Changing a nanobody against a cyanobacterial ArsR-type protein

The starting design is a nanobody (VHH) of 122 residues: DVQLVESGGGLVQPGGSLRLSCAASGFTSSIELQGWFRQAPGKEREFIGAILVRIGLIFYAVSVKGRFTISRDNSKNTLYLQMNSLRPEDTAVYYCAARAFSGRLSRLLKYWGQGTLVTVSS

Its target is an HTH arsR-type domain-containing protein from Cyanobacteriota: MSLIPTPSATNSHLIAAGFHALSDPIRIGVLELLRKQEQCVCDLCDALGVSQSKLSFHLKTLKEARLVNARHEGRWIYYSLNLPQFSILEAYLAEYSRLGQISPARCCDNFS

Folding the sequences together gives this model.
Amino acid sequence: MSLIPTPSATNSHLIAAGFHALSDPIRIGVLELLRKQEQCVCDLCDALGVSQSKLSFHLKTLKEARLVNARHEGRWIYYSLNLPQFSILEAYLAEYSRLGQISPARCCDNFS
Amino acid sequence: DVQLVESGGGLVQPGGSLRLSCAASGFTSSIELQGWFRQAPGKEREFIGAILVRIGLIFYAVSVKGRFTISRDNSKNTLYLQMNSLRPEDTAVYYCAARAFSGRLSRLLKYWGQGTLVTVSS
């Protein structure tokens, strides 16, 4: 039984977007600060020493990768981790970690 | 009680070096982020750099990148700032800051040290 859905364009883009989003130190810092509770944009800016405009760009990248969710409360925006997306990226990496053996390469021989 | 104590400030000539220390004590939970800020007279407090303590990832302000180096001795809960190629515009009070969760509030709180003065002048 194959229960792994055929990847839609959205699913394959979300894997790539996820790893793109994880490749930046500021975005890693955001995720680290969200590990135990949601944080508002101002607290994230203050903690990481970045402007709101710069942080907004990073938060957009994280949200498009579905690594974070935004919650509006009045004029405040709170961000929290979207843990199911982390599970998806983890499962992708685990496929590589479970490879038992990598065959050595062979030079291209002349098969004449 | 939670305490951050900076040391190592002083007077240094332009082009010189100083190493600041920030000893953290009294934290009941792990420090999530520890960093350095500075405030020159008449100016707003400026971010210098910080370390995400759990994974060791370090960020620097553009103004000091390449000249300042942050390191941390996790066994001593002590953050360091190595300052090289100092310029008169680096003159400021340097503050250590930390963010850690409060056990009672379950909130990420910010803590400040008292500051240490660095003067760069001939």
């Amino acid at each position: 039984m194959s229960l792994i859905p055929t990847p839609s364009a959205t699913n394959s883009h979300l894997i790539a977007a996820g790893f793109h989003a994880l490749s930046d130190p500021i975005r890693i810092g955001v995720l680290e600060l969200l590990r135990k509770q949601e944080q508002c944009v101002c607290d994230l800016c203050d903690a990481l020493g970045v402007s709101q405009s710069k942080l907004s760009f990073h938060l957009k990248t994280l949200k498009e990768a579905r690594l974070v969710n935004a919650r509006h409360e009045g004029r405040w925006i709170y961000y929290s981790l979207n843990l199911p997306q982390f599970s998806i990226l983890e499962a992708y990496l685990a496929e590589y970690s479970r490879l038992g053996q990598i065959s050595p390469a062979r030079c291209c021989d002349n098969f004449s | 009680d939670v305490q951050l104590v900076e040391s190592g400030g002083g007077l240094v000539q332009p082009g010189g070096s100083l190493r600041l220390s920030c000893a953290a004590s009294g934290f009941t939970s792990s420090i999530e982020l520890q960093g350095w800020f500075r405030q020159a007279p008449g100016k707003e407090r400026e971010f210098i750099g910080a370390i995400l303590v759990r994974i060791g990832l370090i960020f620097y302000a553009v103004s000091v990148k390449g000249r300042f180096t942050i390191s941390r001795d996790n066994s001593k809960n002590t953050l360091y700032l190595q300052m090289n190629s100092l310029r008169p515009e680096d003159t400021a009070v340097y503050y250590c800051a930390a963010r850690a969760f409060s056990g009672r509030l379950s909130r990420l709180l910010k803590y400040w040290g008292q500051g240490t003065l660095v003067t760069v002048s001939s």

All structures here are modelled, and the effects on binding are predicted from them rather than measured. Numbering runs sequentially along each chain, with no antibody scheme, and residues belong to the nanobody unless assigned to the target.

The nanobody sits on a largely helical surface. In CDR2, Leu52, Ile55 and Leu57 cover the target's Pro25, Ile28, Gly29 and Glu32, while Arg54 forms a salt bridge with that glutamate. Phe59 and framework Phe47 rest against target Leu48. CDR1's Glu32 pairs with target Arg35 and Lys36, and CDR3's Arg99 and Lys110 with target Asp46. This is the first working design, and each mutant is built on and compared with the working design of the moment.

Problem: What happens with asparagine in place of Phe101, glutamate in place of Arg107 and phenylalanine in place of Leu108?

Solution: Predicted binding is far weaker, and the mutant cannot be placed reliably. Phe101 had leaned on target Lys36, while the other two CDR3 residues only grazed the surface. Losing that ring or bringing an acid near target Asp43 could contribute.

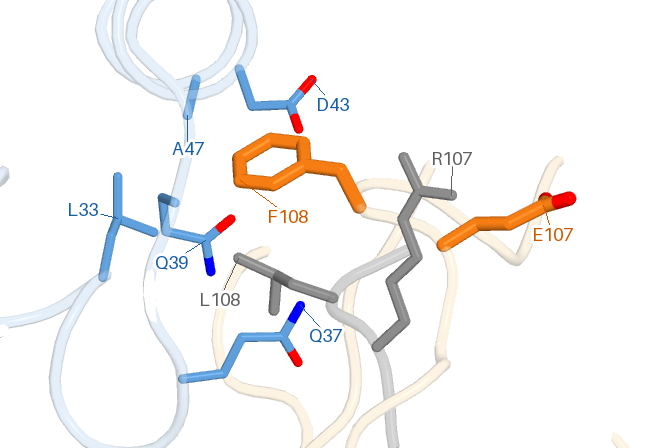
Phenylalanine at 108 and glutamate at 107 near target Leu33, Gln37, Gln39 and Asp43, with old side chains gray, new ones orange and target residues blue. These views use one predicted model apiece and draw its polar contacts as dashes; the text goes by what most predictions agree on, which may be fewer bonds.

Problem: What about phenylalanine in place of Leu33 and lysine in place of Arg99?

Solution: The calculation disfavors this pair. Phe33 keeps CDR1's contact with target Ala47, but Lys99 loses the salt bridge to target Asp46. Lysine retains the charge, so arginine's reach may matter.

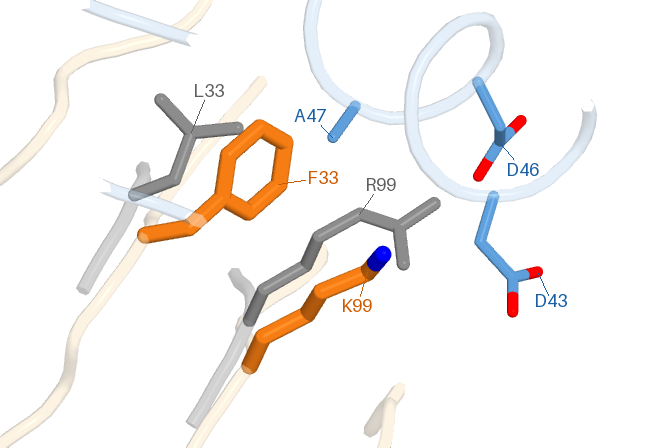
Lysine at 99 and phenylalanine at 33 beside target Asp43, Asp46 and Ala47.

Problem: How does CDR2 respond to glycine in place of Arg54 and alanine in place of Leu57?

Solution: Predicted binding is much weaker, with no dependable arrangement of the complex. These small residues probably cannot replace arginine's bridge to target Glu32 or leucine's cover over target Pro25 and Ile28.

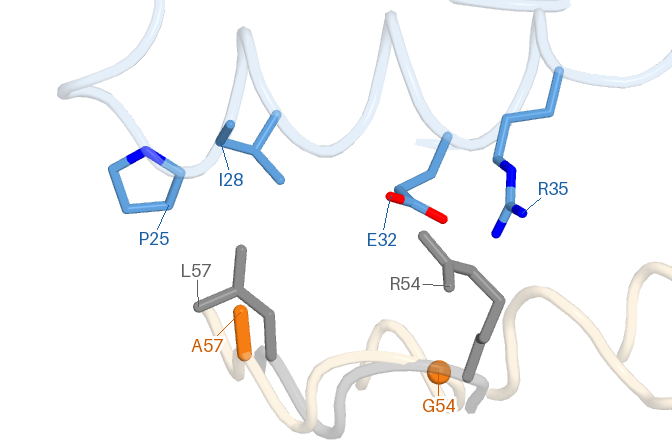
Glycine at 54 and alanine at 57 with target Pro25, Ile28, Glu32 and Arg35.

Problem: What follows from isoleucine in place of Leu52, proline in place of Phe59 and leucine in place of Phe101?

Solution: Predicted binding is about the same, so the working design stays. Ile52 still meets target Gly29 and Glu32, and Leu101 target Lys36, although Pro59 only brushes target Ile26 and Leu48. These sites seem to accept other nonpolar shapes.

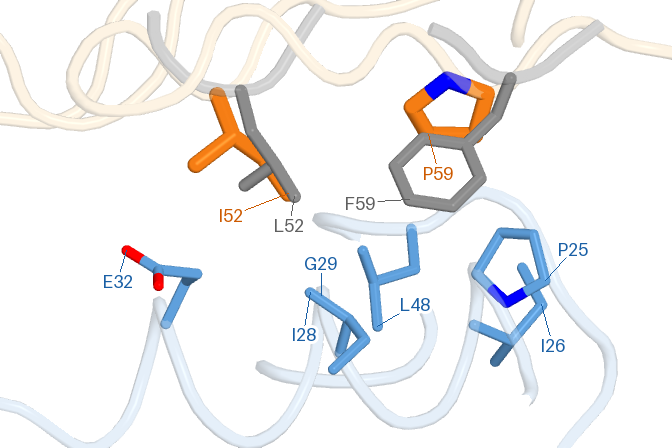
Isoleucine at 52 and proline at 59 near target Ile26, Gly29, Glu32 and Leu48.

Problem: What comes of glutamate in place of Arg99 and tyrosine in place of Lys110?

Solution: The mutant is strongly disfavored by the calculation, and its position is uncertain. Both positive partners of target Asp46 are gone, and the new glutamate would plausibly repel it.

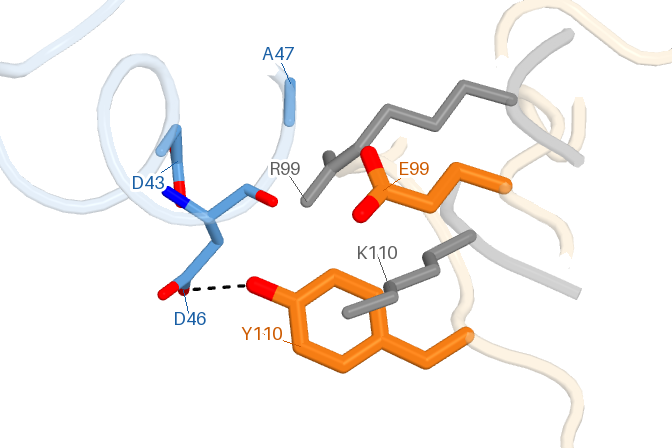
Glutamate at 99 and tyrosine at 110 with target Asp43, Asp46 and Ala47.

Problem: How does CDR3 fare with tryptophan in place of Phe101 and arginine in place of Ser106?

Solution: Predicted binding is stronger, and both changes enter the working design. The larger ring spreads from target Lys36 onto Gln37, and Arg106 makes a backbone hydrogen bond to that glutamine, which serine had scarcely reached. Either change could supply the gain.

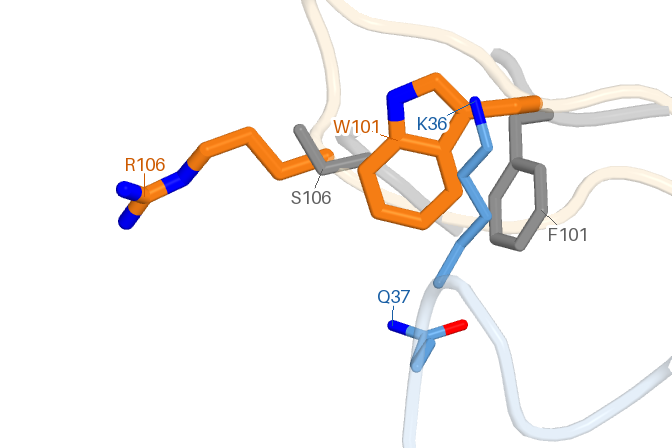
Tryptophan at 101 and arginine at 106 beside target Lys36 and Gln37.

Problem: What about arginine in place of Leu52, asparagine in place of Arg54 and tyrosine in place of Arg107?

Solution: Predicted binding is far weaker, and no trustworthy complex emerges. Leu52 had lain against target Gly29 and Glu32, where a long charged chain may fit poorly. Neutral asparagine also cannot reproduce Arg54's salt bridge.

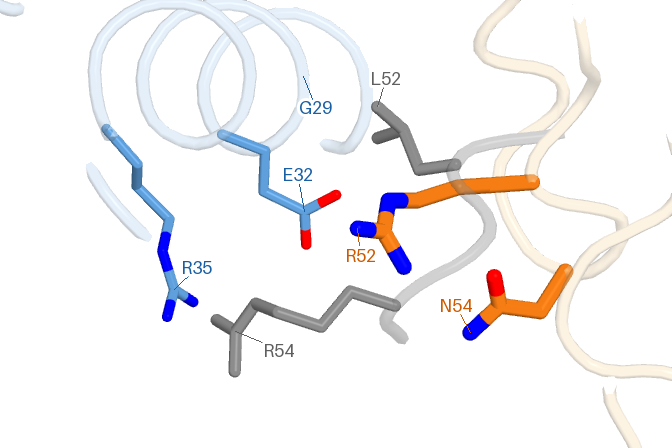
Arginine at 52 and asparagine at 54 with target Gly29, Glu32 and Arg35.

Problem: What is the effect of isoleucine in place of Leu57, aspartate in place of Phe59 and leucine in place of Arg106?

Solution: The calculation heavily disfavors them. Ile57 preserves leucine's contacts, but Asp59 gives up nearly all the ring's contact with target Pro25, Ile26 and Leu48, a greasy patch likely to suit an acid badly. The backbone hydrogen bonds from positions 106 and 108 to target Gln37 also disappear.

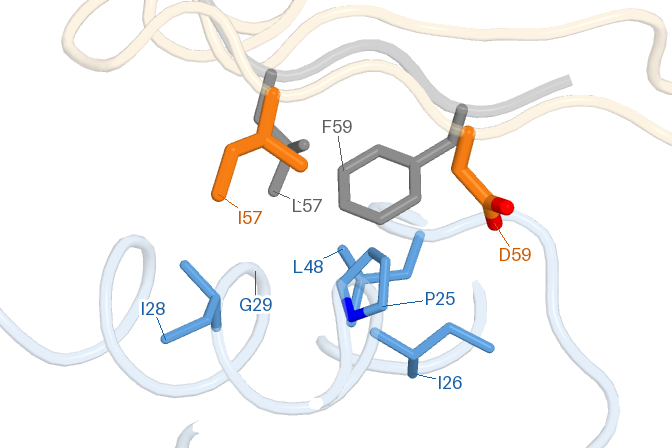
Aspartate at 59 and isoleucine at 57 near target Pro25, Ile26, Ile28 and Leu48.

Problem: What happens with aspartate in place of Glu32 and asparagine in place of Lys110?

Solution: Predicted binding is much weaker, without a reliable placement. The shorter acid may fail to reach target Arg35, and asparagine lacks the charge that paired Lys110 with target Asp46.

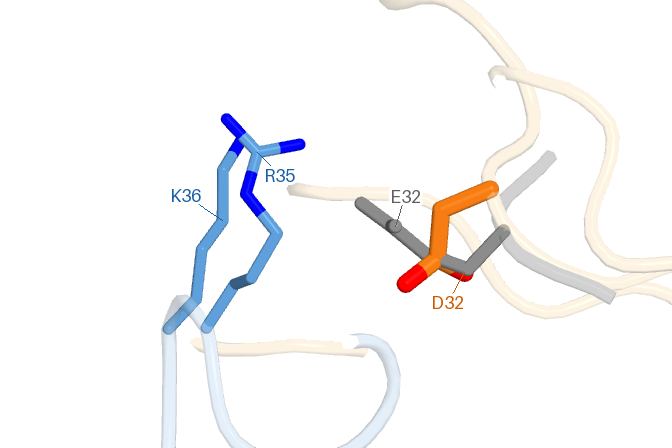
Aspartate at nanobody position 32 with target Arg35 and Lys36.

Problem: What do valine in place of Leu33 and glutamate in place of Trp101 do?

Solution: The calculation shows no real preference, and neither is kept. Glu101 gains a salt bridge to target Lys36, perhaps offsetting the lost ring, valine's lighter touch on target Ala47 and the broken bridge from nanobody Glu32 to target Arg35.

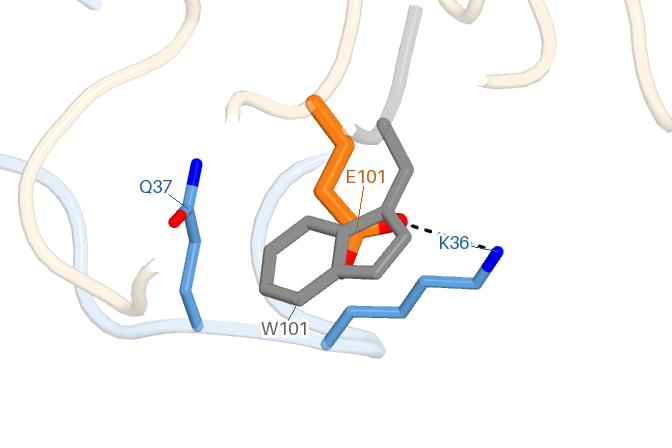
Glutamate at 101 beside target Lys36 and Gln37.

Problem: How about leucine in place of Ile55 and arginine in place of Phe59?

Solution: Predicted binding hardly moves, and the working design stands. Leu55 still rests on target Glu32. Arg59 lies along target Pro25 and Ile26 and hydrogen bonds to the backbone of target Leu48, so its hydrocarbon stem seems able to stand in for the ring.

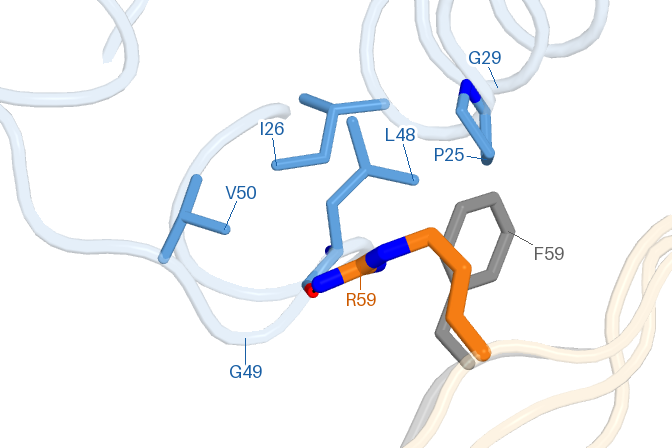
Arginine at 59 near target Pro25, Ile26 and Leu48.

Problem: What results from lysine in place of Arg54 and valine in place of Arg99?

Solution: Predicted binding is weaker. Lys54 loses the bridge to target Glu32 yet remains near the positive target Arg35, presumably keeping a repulsion without the attraction. Val99 touches target Ala47 but cannot pair with target Asp46.

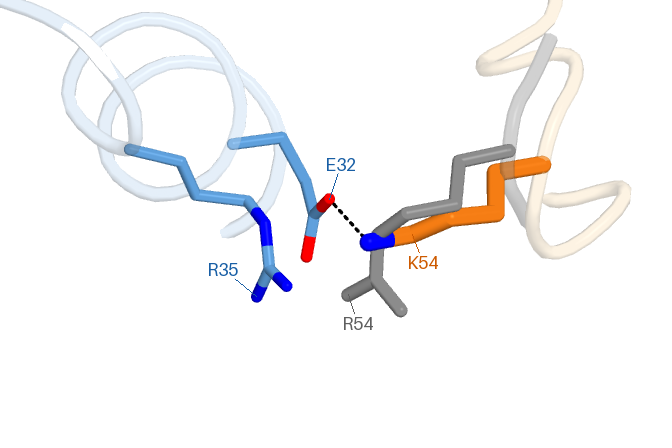
Lysine at 54 with target Glu32 and Arg35.

Problem: How does CDR2 take glycine in place of Leu52, proline in place of Ile55 and tyrosine in place of Phe59?

Solution: This mutant is strongly disfavored by the calculation, which settles on no convincing complex. Glycine removes the side chain covering target Gly29 and Glu32, and proline may distort the loop. Tyrosine's own effect cannot be separated.

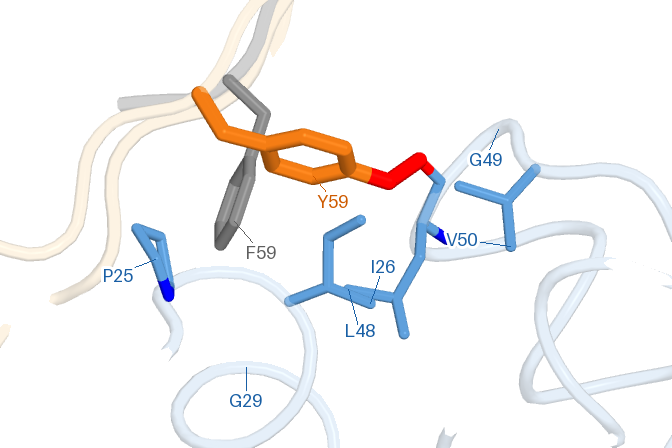
Tyrosine at 59 with target Pro25, Ile26 and Leu48.

Problem: What about tyrosine in place of Arg99 and phenylalanine in place of Trp101?

Solution: Predicted binding is essentially unchanged, and the pair is set aside. Tyr99 hydrogen bonds to the side chain and backbone of target Asp46, apparently substituting for the salt bridge. Phe101 covers target Lys36 and Gln37 as tryptophan does.

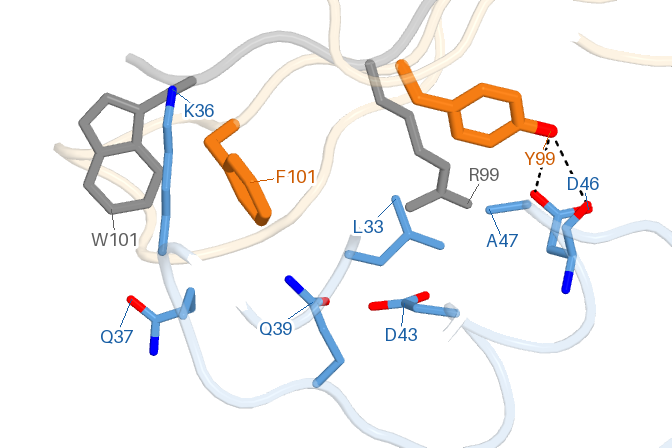
Tyrosine at 99 and phenylalanine at 101 near target Lys36, Gln37, Asp46 and Ala47.

Problem: What follows from lysine in place of Leu52 and tryptophan in place of Leu108?

Solution: Predicted binding is far weaker, and the new contacts are unresolved. Lysine may bury a charge against the target helix at Gly29, while bulky tryptophan could disturb position 108's backbone hydrogen bond to target Gln37.

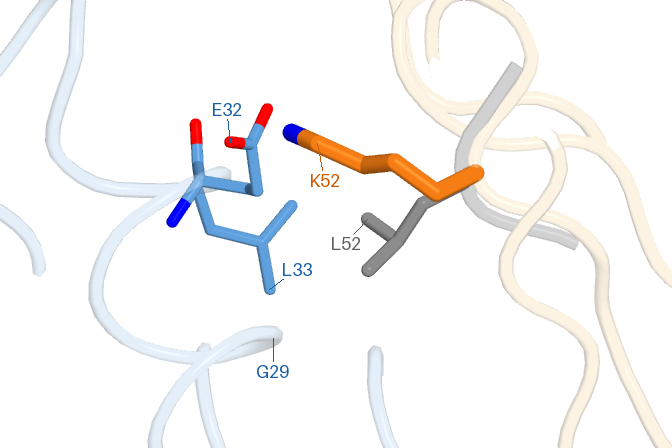
Lysine at 52, laid onto the earlier design's pose, with target Gly29, Glu32 and Leu33.

Problem: What happens with isoleucine in place of both Leu108 and Leu109?

Solution: The calculation favors this mutant, which becomes the working design. Ile108 loses the backbone hydrogen bond to target Gln37, and Ile109 makes no lasting contact. Nanobody Glu32 and Arg99 trade their salt bridges for contact with target Leu33 and a hydrogen bond to target Gln39, respectively. These contacts do not clearly explain the gain.

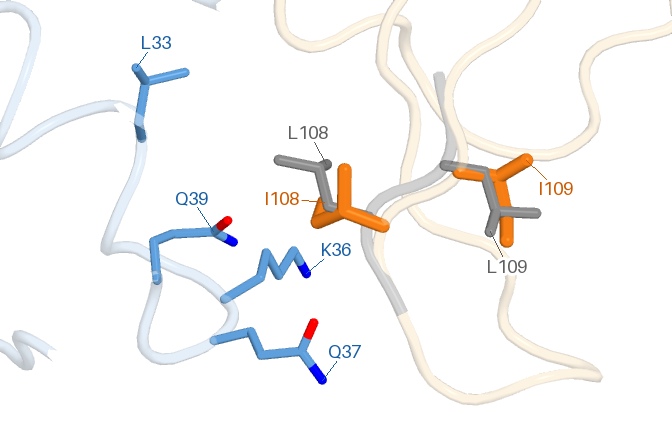
Isoleucines at 108 and 109 with target Leu33, Lys36, Gln37 and Gln39.

Problem: What comes of glutamate in place of Ile108 and glutamine in place of Lys110?

Solution: Predicted binding is weaker. Glu108 gains a hydrogen bond to target Gln39, but Gln110 lets go of target Asp46. Losing the remaining salt bridge to that aspartate probably outweighs the new bond.

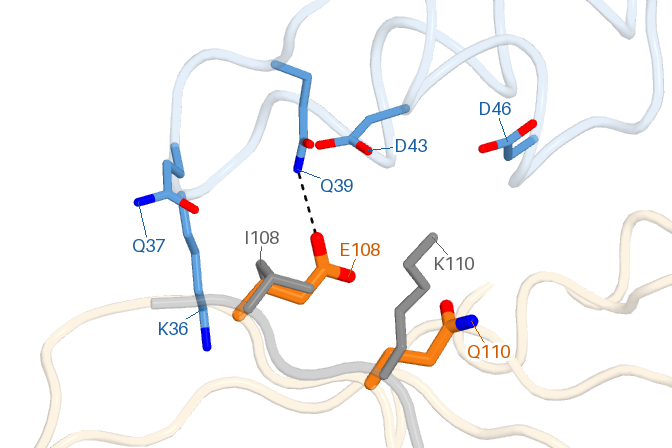
Glutamate at 108 and glutamine at 110 with target Gln37, Gln39 and Asp46.

Problem: How about proline in place of Glu32 and aspartate in place of Leu52?

Solution: The calculation sharply disfavors the pair and cannot position the mutant with confidence. Both old residues had touched target Leu33. Aspartate would bring a like charge beside target Glu32, and proline may reshape CDR1.

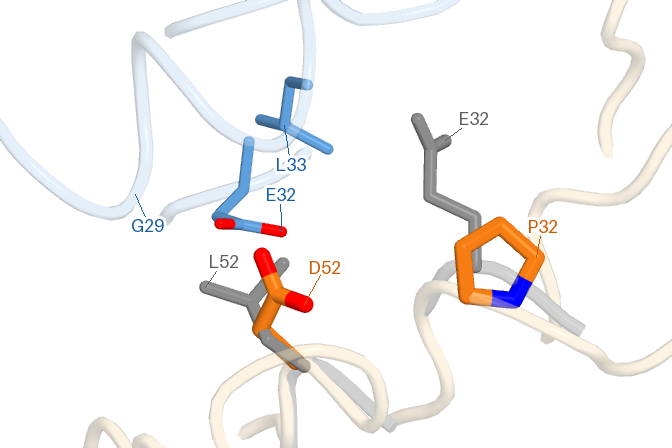
Aspartate at 52 and proline at 32, laid onto the earlier design's pose, with target Gly29, Glu32 and Leu33.

Problem: What do serine in place of Leu33, aspartate in place of Ser102 and proline in place of Gly103 do?

Solution: Predicted binding is stronger, and all three are kept. None holds a steady contact, and Ser33 gives up leucine's touch on target Ala47, so direct contacts offer little explanation. Proline might stiffen CDR3 in a useful shape.

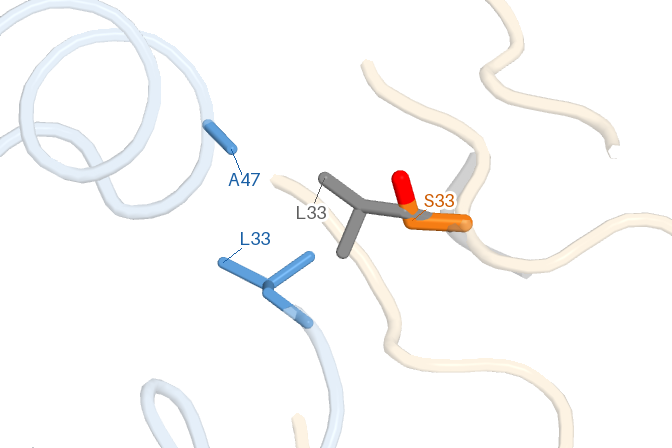
Serine at nanobody position 33 with target Leu33 and Ala47.

This last mutant is the best design overall, carrying Ser33, Trp101, Asp102, Pro103, Arg106, Ile108 and Ile109. Its interface is confidently modelled, and its predicted binding is far stronger than at the start. Its sequence is: DVQLVESGGGLVQPGGSLRLSCAASGFTSSIESQGWFRQAPGKEREFIGAILVRIGLIFYAVSVKGRFTISRDNSKNTLYLQMNSLRPEDTAVYYCAARAWDPRLRRIIKYWGQGTLVTVSS

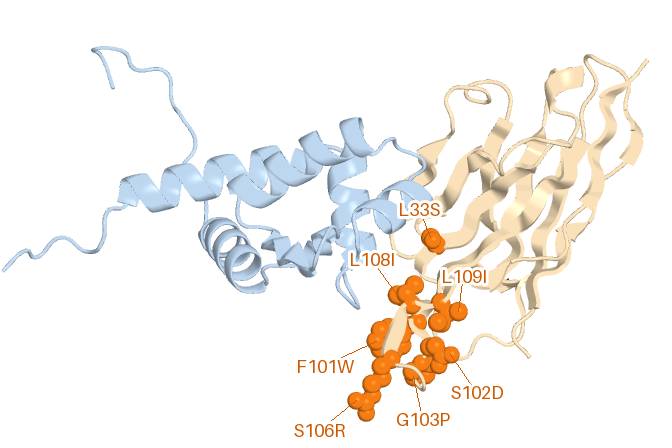
The whole final complex, with the target pale blue, the nanobody pale orange and side chains that differ from the start as orange spheres.

For this target, the predictions favor nonpolar side chains at 52, 55 and 57 along the target helix from Pro25 to Glu32, with Phe47 on target Leu48 and a residue offering hydrocarbon surface at 59. They favor arginine at 54 facing target Glu32, lysine at 110 facing target Asp46, and a long hydrogen-bonding residue, arginine or tyrosine, at 99. Near target Lys36 and Gln37, position 101 accepts rings, leucine or glutamate, and the gains all include CDR3 changes, some without direct contact.

Because changes come in groups, lessons about single positions remain inferences. The calculation disfavors mutants that put a charge or glycine at 52, put an acid at 59 or 99, or give up the salt bridges from 54 and 110.